# Swaps in a minibinder against a GNAT acetyltransferase

The target is a GNAT family acetyltransferase from Flavobacteriaceae, possibly one domain of it.

Target sequence: MIRLAKLLEIPDILTITQACSKSMIDQGIYQWNEFYPSREAFEKDVARKELYVLEENDKIIGTIVVSTHMDKEYDSISWLTPNKNNIYIHRLAVDPQEQKKGYAKELMDFAEDYARKGGFISVRLDTFSKNGRNNKLYRARGYKAVGDIYFTKQSRFPFYCYELIL

Starting binder: SEEELRKRLKRLAEKLRAEAEKDGEKEAAKVAKLDGEEYYFVYSAENSNKVVVYTEDNEKFEVELKKKN

Predicted complex (target, then binder):
């Protein structure tokens, strides 16, 4: 079941994203670290009512942010659609012990359905250039690579931006 | 003005605490847009005389509220 996160659940959510960060770092993927995603980032997501959790058997096993807020780093990208009525996906995560069970697909399906039902014109996201799994996932879902950005606090390597026209 | 903004932030912070207490919530968060800028408010009953406020650029400060009995 996918639902809005509660503020009190942020410690549980951080446990998942920190486990994902460790798993990725062990693979040489420096998308996240001990400082990002931060508690403050999740607090803002909850305040905006944009943080969702996937709950199975009374346990949070995944997260996704479904937002209308465009990060400033996205200003440099030549998006395929106007910067109006877009959904931005952030902080997609599945507990490493629960991966490869279709939960990432469920979270992405939820966000794309949210966007279609809300009348949005596109879905936008980014992922670390060296995260082969995520890059393959988004291309398989029909997303188009539209440019690169840098989050220098996370890595010297680029993040690839993707857009799905709805 | 800065003084008027501070008064508006305090009123919003007091409202968040009042709403959280009425609903029996130990923690609550909200966002409000003031003069084109977004402010994020976080309340915890463990420190009920304060509300933490963030700006979009992660500038963080505390708003002191009236002490409760």
């Amino acid at each position: 079941m996918i639902r809005l996160a509660k503020l009190l659940e942020i410690p549980d959510i951080l446990t998942i994203t920190q486990a994902c960060s460790k798993s990725m770092i062990d693979q040489g993927i420096y998308q996240w670290n001990e400082f990002y995603p931060s508690r403050e980032a999740f607090e803002k997501d909850v305040a905006r009512k944009e943080l969702y959790v996937l709950e199975e058997n009374d346990k949070i096993i995944g997260t996704i942010v479904v937002s209308t807020h465009m990060d400033k780093e996205y200003d440099s990208i030549s998006w395929l659609t106007p910067n109006k009525n877009n959904i931005y996906i952030h902080r997609l995560a599945v507990d490493p012990q629960e991966q490869k069970k279709g939960y990432a697909k469920e979270l992405m399906d939820f966000a794309e359905d949210y966007a279609r039902k809300g009348g949005f014109i596109s879905v936008r996201l980014d992922t670390f250039s060296k995260n082969g799994r995520n890059n393959k996932l988004y291309r398989a879902r029909g997303y188009k690579a539209v440019g690169d950005i840098y989050f220098t606090k996370q890595s010297r390597f680029p993040f690839y931006c993707y857009e799905l026209i709805l | 003005s800065e003084e008027e903004l501070r008064k508006r932030l305090k009123r919003l912070a007091e409202k968040l605490r009042a709403e959280a207490e009425k609903d029996g919530e130990k923690e609550a968060a909200k966002v409000a847009k003031l003069d084109g800028e977004e402010y994020y408010f976080v309340y915890s009953a463990e420190n009920s005389n304060k509300v933490v406020v963030y700006t979009e650029d992660n500038e963080k400060f505390e708003v002191e509220l009236k002490k409760k009995n």

Every structure and binding effect described here is predicted by computation, not measured.

1. Q: The binder's Glu27 rests against target Leu7 and Leu8, Glu38 pairs with target Arg48, and Lys30 and Tyr43 graze the surface. What follows from swapping glutamate 27 to aspartate, lysine 30 to asparagine, glutamate 38 to arginine and tyrosine 43 to alanine? A: A predicted loss, with no reliable binding arrangement. Arg38 may repel target Arg48.

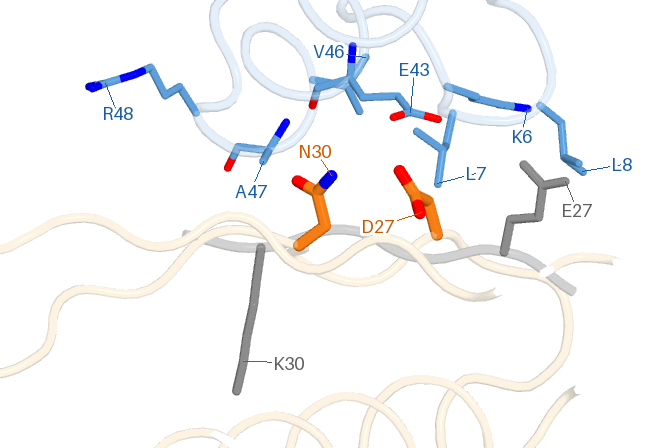
Glutamate 27 to aspartate and lysine 30 to asparagine, overlaid on the earlier pose near target Leu7, Leu8 and Ala47 (old side chains gray, new orange, target blue). These views use one predicted model apiece and draw its polar contacts as dashes; some don't hold up in repeat predictions, and the text doesn't count them.

2. Q: Binder Tyr40 and Glu56 both engage target Lys44 and Arg48, while Ala28 and Tyr43 brush target Leu7. How do alanine 28 to glutamate, tyrosine 40 to histidine, tyrosine 43 to glycine and glutamate 56 to alanine fare? A: The design ranks far lower and cannot be placed confidently. A smaller ring and a missing carboxylate probably suit those basic residues poorly.

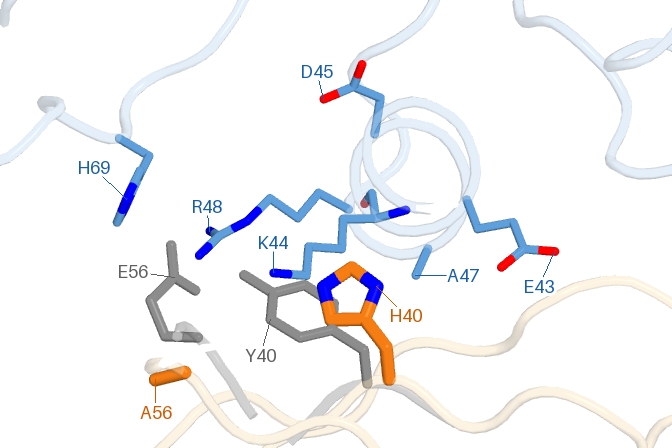
Tyrosine 40 to histidine and glutamate 56 to alanine, overlaid near target Lys44 and Arg48.

3. Q: Binder Glu38, Tyr40 and Asn58 together hold target Lys44 and Arg48, and Val42 touches target Glu43. What about glutamate 38 to tyrosine, tyrosine 40 to glutamine, valine 42 to asparagine and asparagine 58 to aspartate? A: The predicted effect is strongly negative, and the pose uncertain. Losing both a salt bridge and the ring at 40 may be responsible.

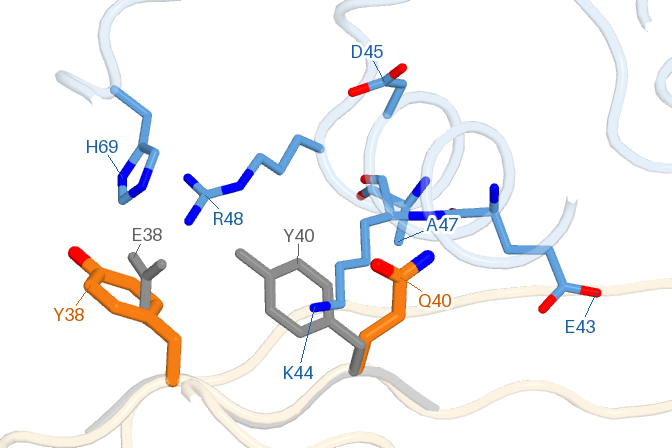
Tyrosine 40 to glutamine and glutamate 38 to tyrosine, overlaid near target Lys44 and Arg48.

4. Q: The swaps are lysine 30 to glutamate, valine 31 to serine, valine 42 to glutamate and glutamate 56 to asparagine. The old residues meet target Glu43, Lys44, Ala47 and Arg48. What happens? A: A large predicted loss leaves no dependable pose. Glu42 could repel target Glu43, and Asn56 cannot form a salt bridge.

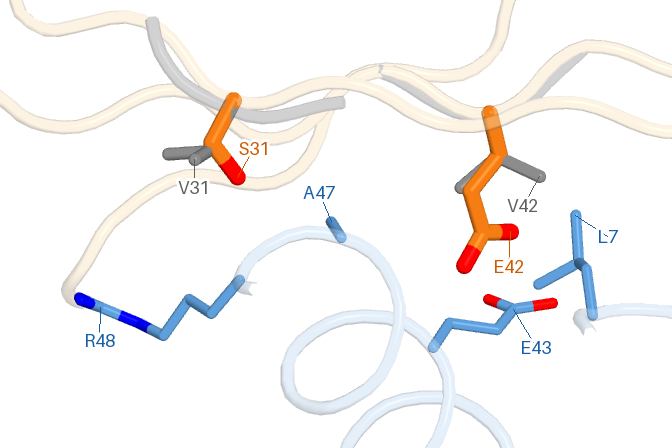
Valine 31 to serine and valine 42 to glutamate, overlaid near target Glu43 and Ala47.

5. Q: What of lysine 30 to valine, glutamate 38 to glutamine, valine 42 to asparagine and asparagine 58 to glutamine, at positions facing target Ala47, Arg48, Glu43 and Lys44 respectively? A: The set is predicted to be very damaging, with contacts unresolved. Neutralizing Glu38 plausibly weakens attraction to target Arg48.

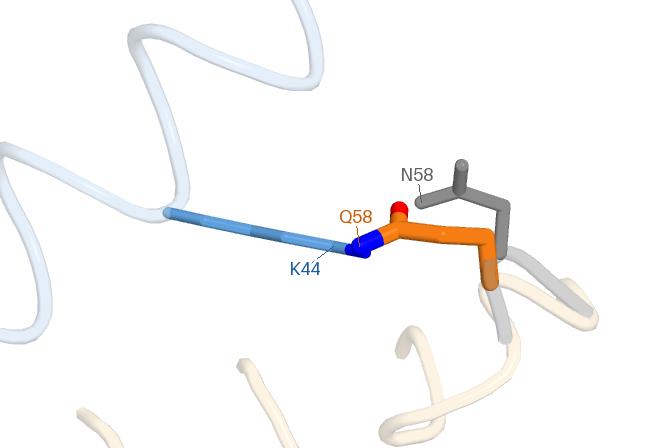
Asparagine 58 to glutamine, overlaid near target Lys44.

6. Q: Binder Val31 lies against target Ala47 and Arg48, Tyr40 hydrogen-bonds to target Arg48 and Asn58 to target Lys44, and Lys68 has no lasting contact. How do valine 31 to alanine, tyrosine 40 to phenylalanine, asparagine 58 to aspartate and lysine 68 to leucine fare? A: A predicted gain makes this the best design so far. Ala31 keeps its packing and adds a backbone-to-backbone hydrogen bond with target Ala47. Phe40 loses the hydrogen bond but still covers target Lys44 and Arg48, and Asp58 forms a salt bridge with that lysine. Closer backbone approach and charge pairing may both help, though no swap is isolated.

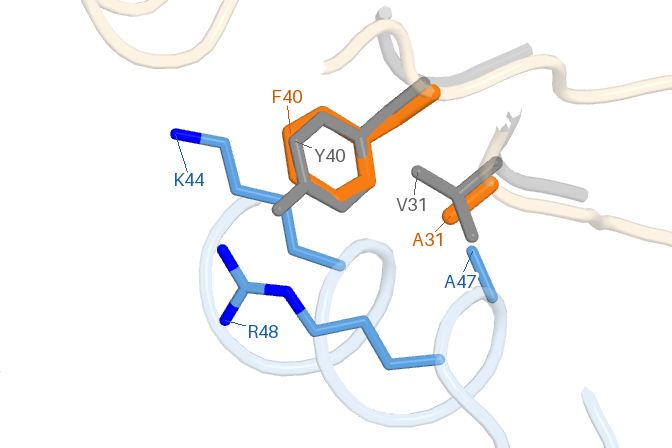
Tyrosine 40 to phenylalanine and valine 31 to alanine, beside target Lys44, Ala47 and Arg48.

7. Q: What comes of arginine 6 to leucine, phenylalanine 40 to tyrosine, valine 52 to threonine and glutamate 62 to tyrosine, where only Phe40 steadily touches the target, at Lys44 and Arg48? A: The design ranks far lower, without a trustworthy pose. Tyr40 fitted the starting interface, so the other swaps may contribute by disturbing the fold.

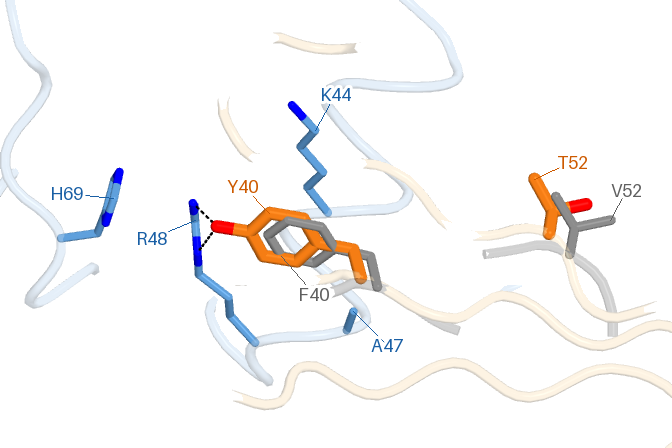
Phenylalanine 40 to tyrosine and valine 52 to threonine, with target Lys44 and Arg48.

8. Q: Binder Glu27 and Ala29 sit by the target's Leu7 and Leu8 patch, Phe40 covers target Lys44 and Arg48, and Tyr54 hydrogen-bonds to target Glu43. What about glutamate 27 to isoleucine, alanine 29 to phenylalanine, phenylalanine 40 to tyrosine and tyrosine 54 to alanine? A: The predicted loss is large, and placement uncertain. Phe29 may crowd the interface while Ala54 leaves a gap.

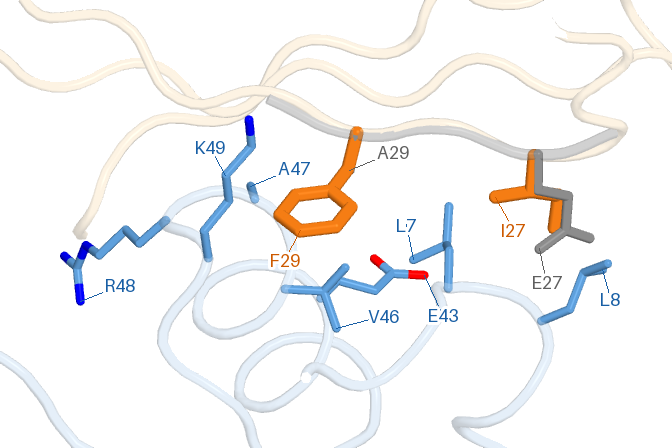
Alanine 29 to phenylalanine and glutamate 27 to isoleucine, overlaid near target Leu7, Leu8 and Ala47.

9. Q: Binder Glu27 leans on target Leu7 and Leu8. What does glutamate 27 to aspartate do alone? A: It is predicted to be advantageous and is kept. Asp27 touches only target Leu8. Binder Val42 gains contact with target Glu43, while Ala29 loses target Leu7 and Ala31 loses its backbone hydrogen bond. The shorter side chain may let the binder settle differently, but these contacts do not clearly explain the gain.

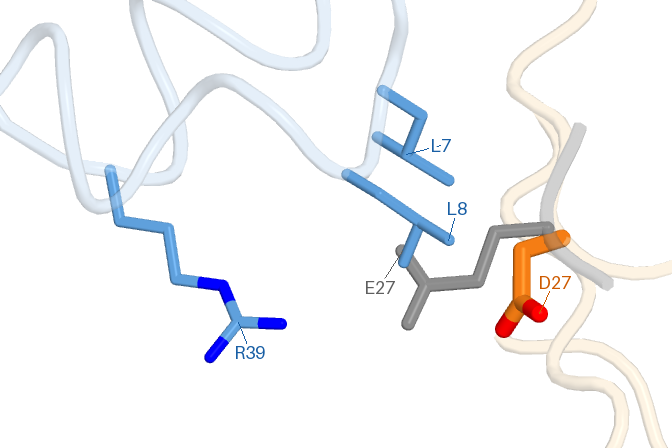
Glutamate 27 to aspartate, beside target Leu7 and Leu8.

10. Q: Binder Ala28 skims target Leu7, Ala29 nestles against target Val46 and Ala47, and Glu38 and Asp58 pair with target Arg48 and Lys44. How do alanine 28 to threonine, alanine 29 to lysine, glutamate 38 to glutamine and aspartate 58 to glutamate fare? A: The predicted effect is strongly negative, with no settled pose. Lys29 may be too bulky, and Gln38 gives up a charge pair.

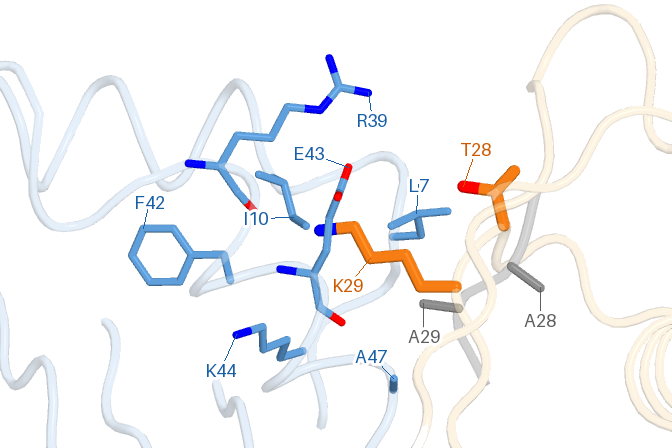
Alanine 29 to lysine and alanine 28 to threonine, overlaid near target Leu7 and Ala47.

11. Q: Binder Tyr54 contacts target Glu40 and Glu43, Lys30 grazes target Ala47, and Arg8 and Ala20 lack steady contacts. What follows from arginine 8 to lysine, alanine 20 to leucine, lysine 30 to arginine and tyrosine 54 to arginine? A: The design ranks higher, and all four swaps carry forward. Arg54 forms a salt bridge with target Glu40, which binder Lys60 gives up, and Ala31 regains its backbone hydrogen bond. Arg30 sits near the similarly charged target Lys49. Arginine plausibly suits the acidic patch facing position 54, but cannot be credited alone.

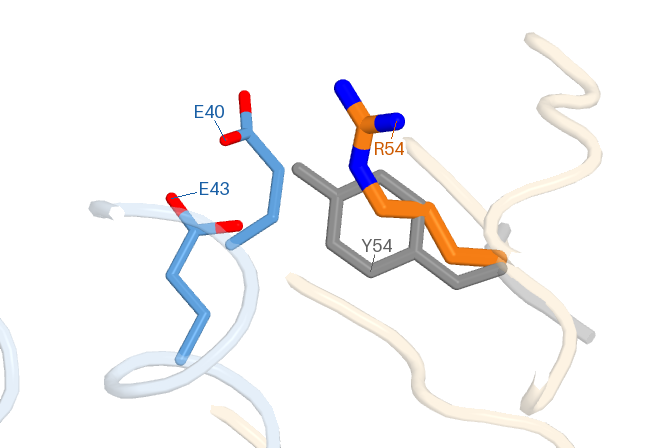
Tyrosine 54 to arginine, beside target Glu40 and Glu43.

12. Q: The swaps are aspartate 27 to leucine, arginine 30 to leucine, phenylalanine 40 to methionine and aspartate 58 to alanine. The old residues face target Leu8, Lys44, Arg48 and Lys49. What results? A: A large predicted loss, with no clear docking. Removing the ring and the carboxylate probably loosens the hold on target Lys44.

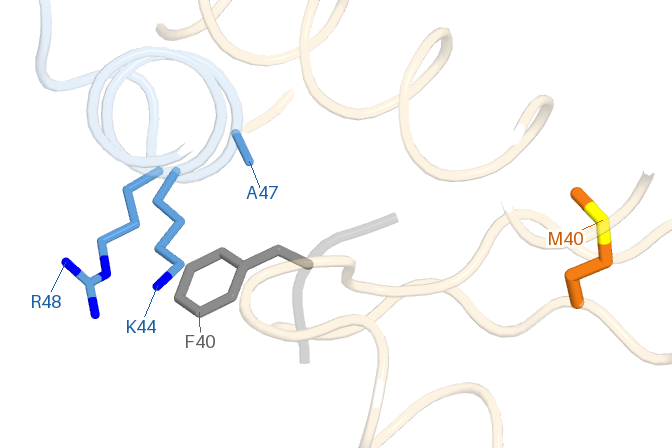
Phenylalanine 40 to methionine, overlaid near target Lys44 and Arg48.

13. Q: Binder Glu62, on the fourth strand, has no steady target contact. Does glutamate 62 to valine matter? A: It is predicted to be very damaging, and the pose becomes unreliable. Contacts do not explain this; an effect on folding or overall charge is possible.

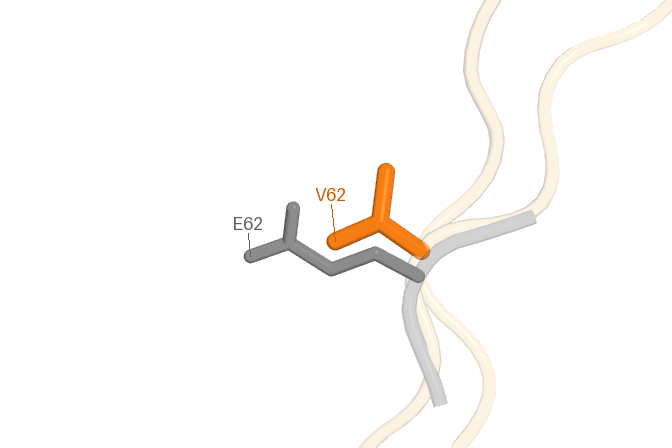
Glutamate 62 to valine, overlaid on the earlier pose with no target residue nearby.

14. Q: What about aspartate 23 to glutamate, lysine 26 to proline, lysine 50 to arginine and threonine 55 to serine, where only Thr55 engages the target, through a backbone hydrogen bond to its Lys44? A: The swaps are predicted to be tolerated, ranking about level, and are not kept. Ser55 only brushes target Lys44, suggesting that the bond is dispensable or its loss offset.

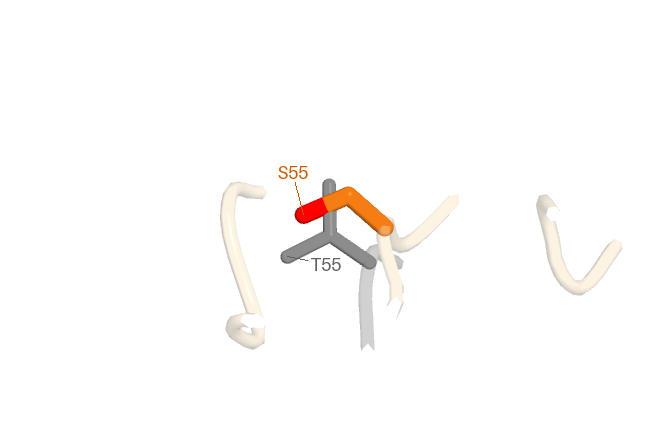
Threonine 55 to serine, with no target residue close enough to draw.

15. Q: Binder Asp27 touches target Leu8, while Glu38, Phe40 and Glu56 surround target Arg48. How do aspartate 27 to glycine, glutamate 38 to histidine, phenylalanine 40 to valine and glutamate 56 to serine fare? A: The design ranks far lower and lacks a convincing pose, probably because that arginine loses both acidic partners and its aromatic cover.

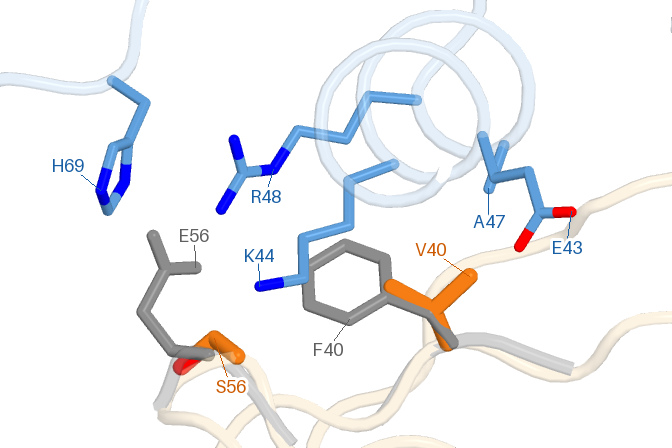
Phenylalanine 40 to valine and glutamate 56 to serine, overlaid near target Lys44 and Arg48.

16. Q: Binder Phe40, on the second strand, lies across target Lys44 and Arg48. What does phenylalanine 40 to proline do? A: The predicted effect is strongly negative, with contacts undetermined. Proline lacks both the aromatic surface and a backbone amide hydrogen, so packing and strand may both suffer.

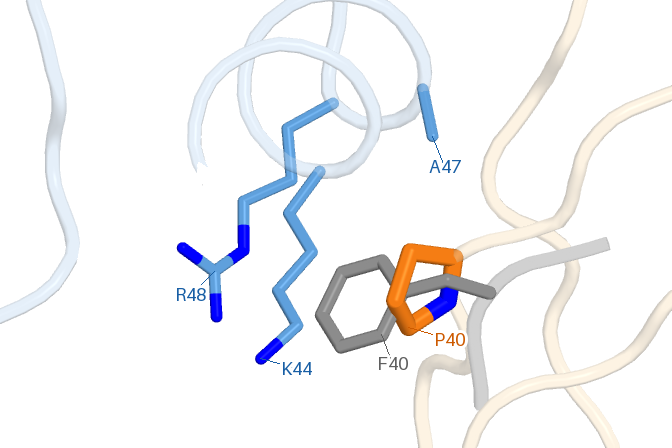
Phenylalanine 40 to proline, overlaid near target Lys44 and Arg48.

17. Q: Binder Arg30 lies near the positive target Lys49. What comes of arginine 30 to lysine? A: A large predicted loss. Lys30 leaves that like charge and just grazes target Ala47, which does not explain the drop. Arginine evidently matters in this design, although earlier ones docked with lysine.

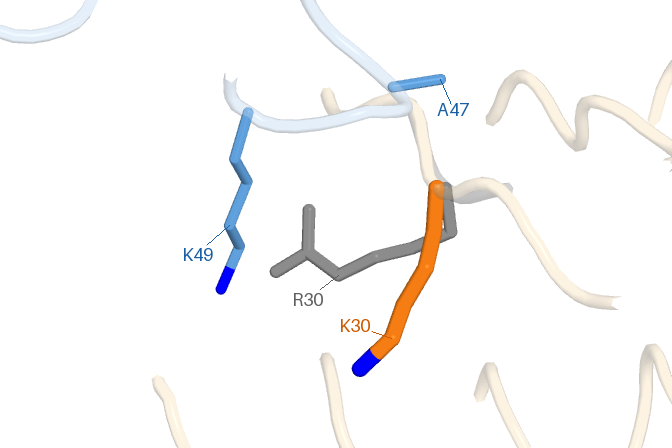
Arginine 30 to lysine, beside target Ala47 and Lys49.

18. Q: Binder Glu38 and Glu56 pair with target Arg48, Arg30 neighbors target Lys49, and Tyr43 skims target Leu7. What of arginine 30 to proline, glutamate 38 to phenylalanine, tyrosine 43 to isoleucine and glutamate 56 to arginine? A: The set is predicted to be very damaging, leaving placement unclear. Arg56 may repel target Arg48, and proline may distort the first strand.

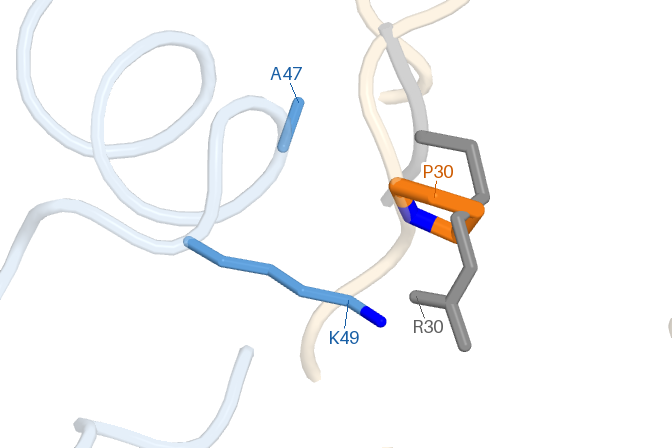
Arginine 30 to proline, overlaid near target Ala47 and Lys49.

19. Q: The swaps are aspartate 27 to tyrosine, arginine 30 to proline, alanine 31 to glycine and phenylalanine 40 to tyrosine. The old residues face target Leu8, Lys44 and Ala47 through Lys49. What happens? A: The design ranks far lower, with no reliable pose. Adjacent proline and glycine could unsettle the strand that bonds to target Ala47.

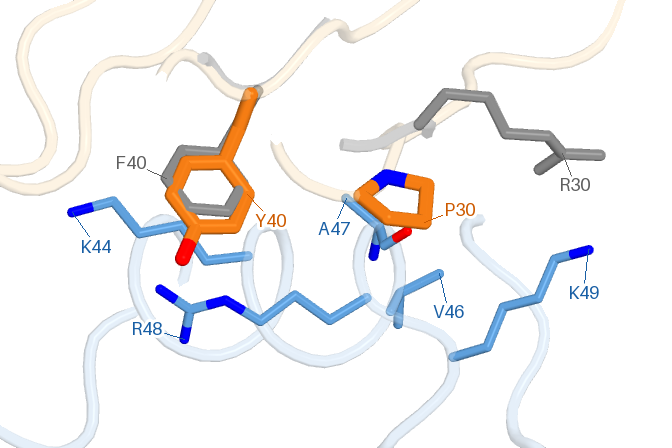
Arginine 30 to proline and phenylalanine 40 to tyrosine, overlaid near target Lys44, Arg48 and Lys49.

Design 11, which includes the swaps of designs 6 and 9, is best overall, ranking far above the start with a confidently predicted interface.

Final binder: SEEELRKKLKRLAEKLRAELEKDGEKDAARAAKLDGEEYFFVYSAENSNKVVVRTEDDEKFEVELKKLN

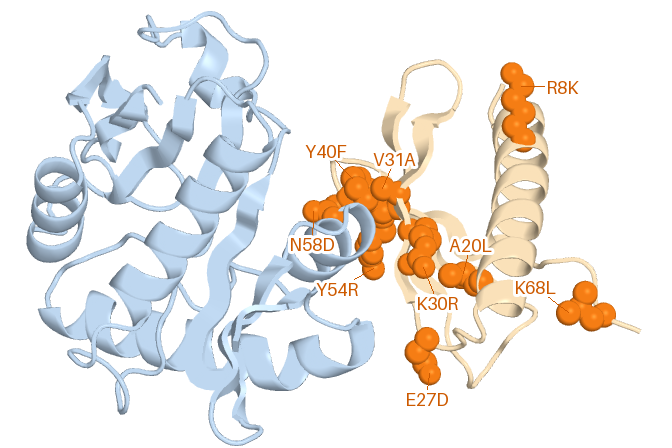
The final complex, with the target pale blue, the binder pale orange and changed side chains as orange spheres.

The predictions favor a binder that surrounds target Lys44 and Arg48 with acids at 38, 56 and 58 and a phenylalanine at 40. They also favor small residues at 29 and 31 against target Ala47, aspartate at 27 beside target Leu8, arginine at 30, and arginine at 54 facing target Glu40. Single swaps support Asp27 over glutamate, Arg30 over lysine and Phe40 over proline; the other preferences are inferred from grouped swaps and contacts. The predictions argue against removing or reversing those acids, adding bulk at 29, putting proline in the contacting strands, or assuming that a binder residue away from the interface, such as Glu62, is free to change.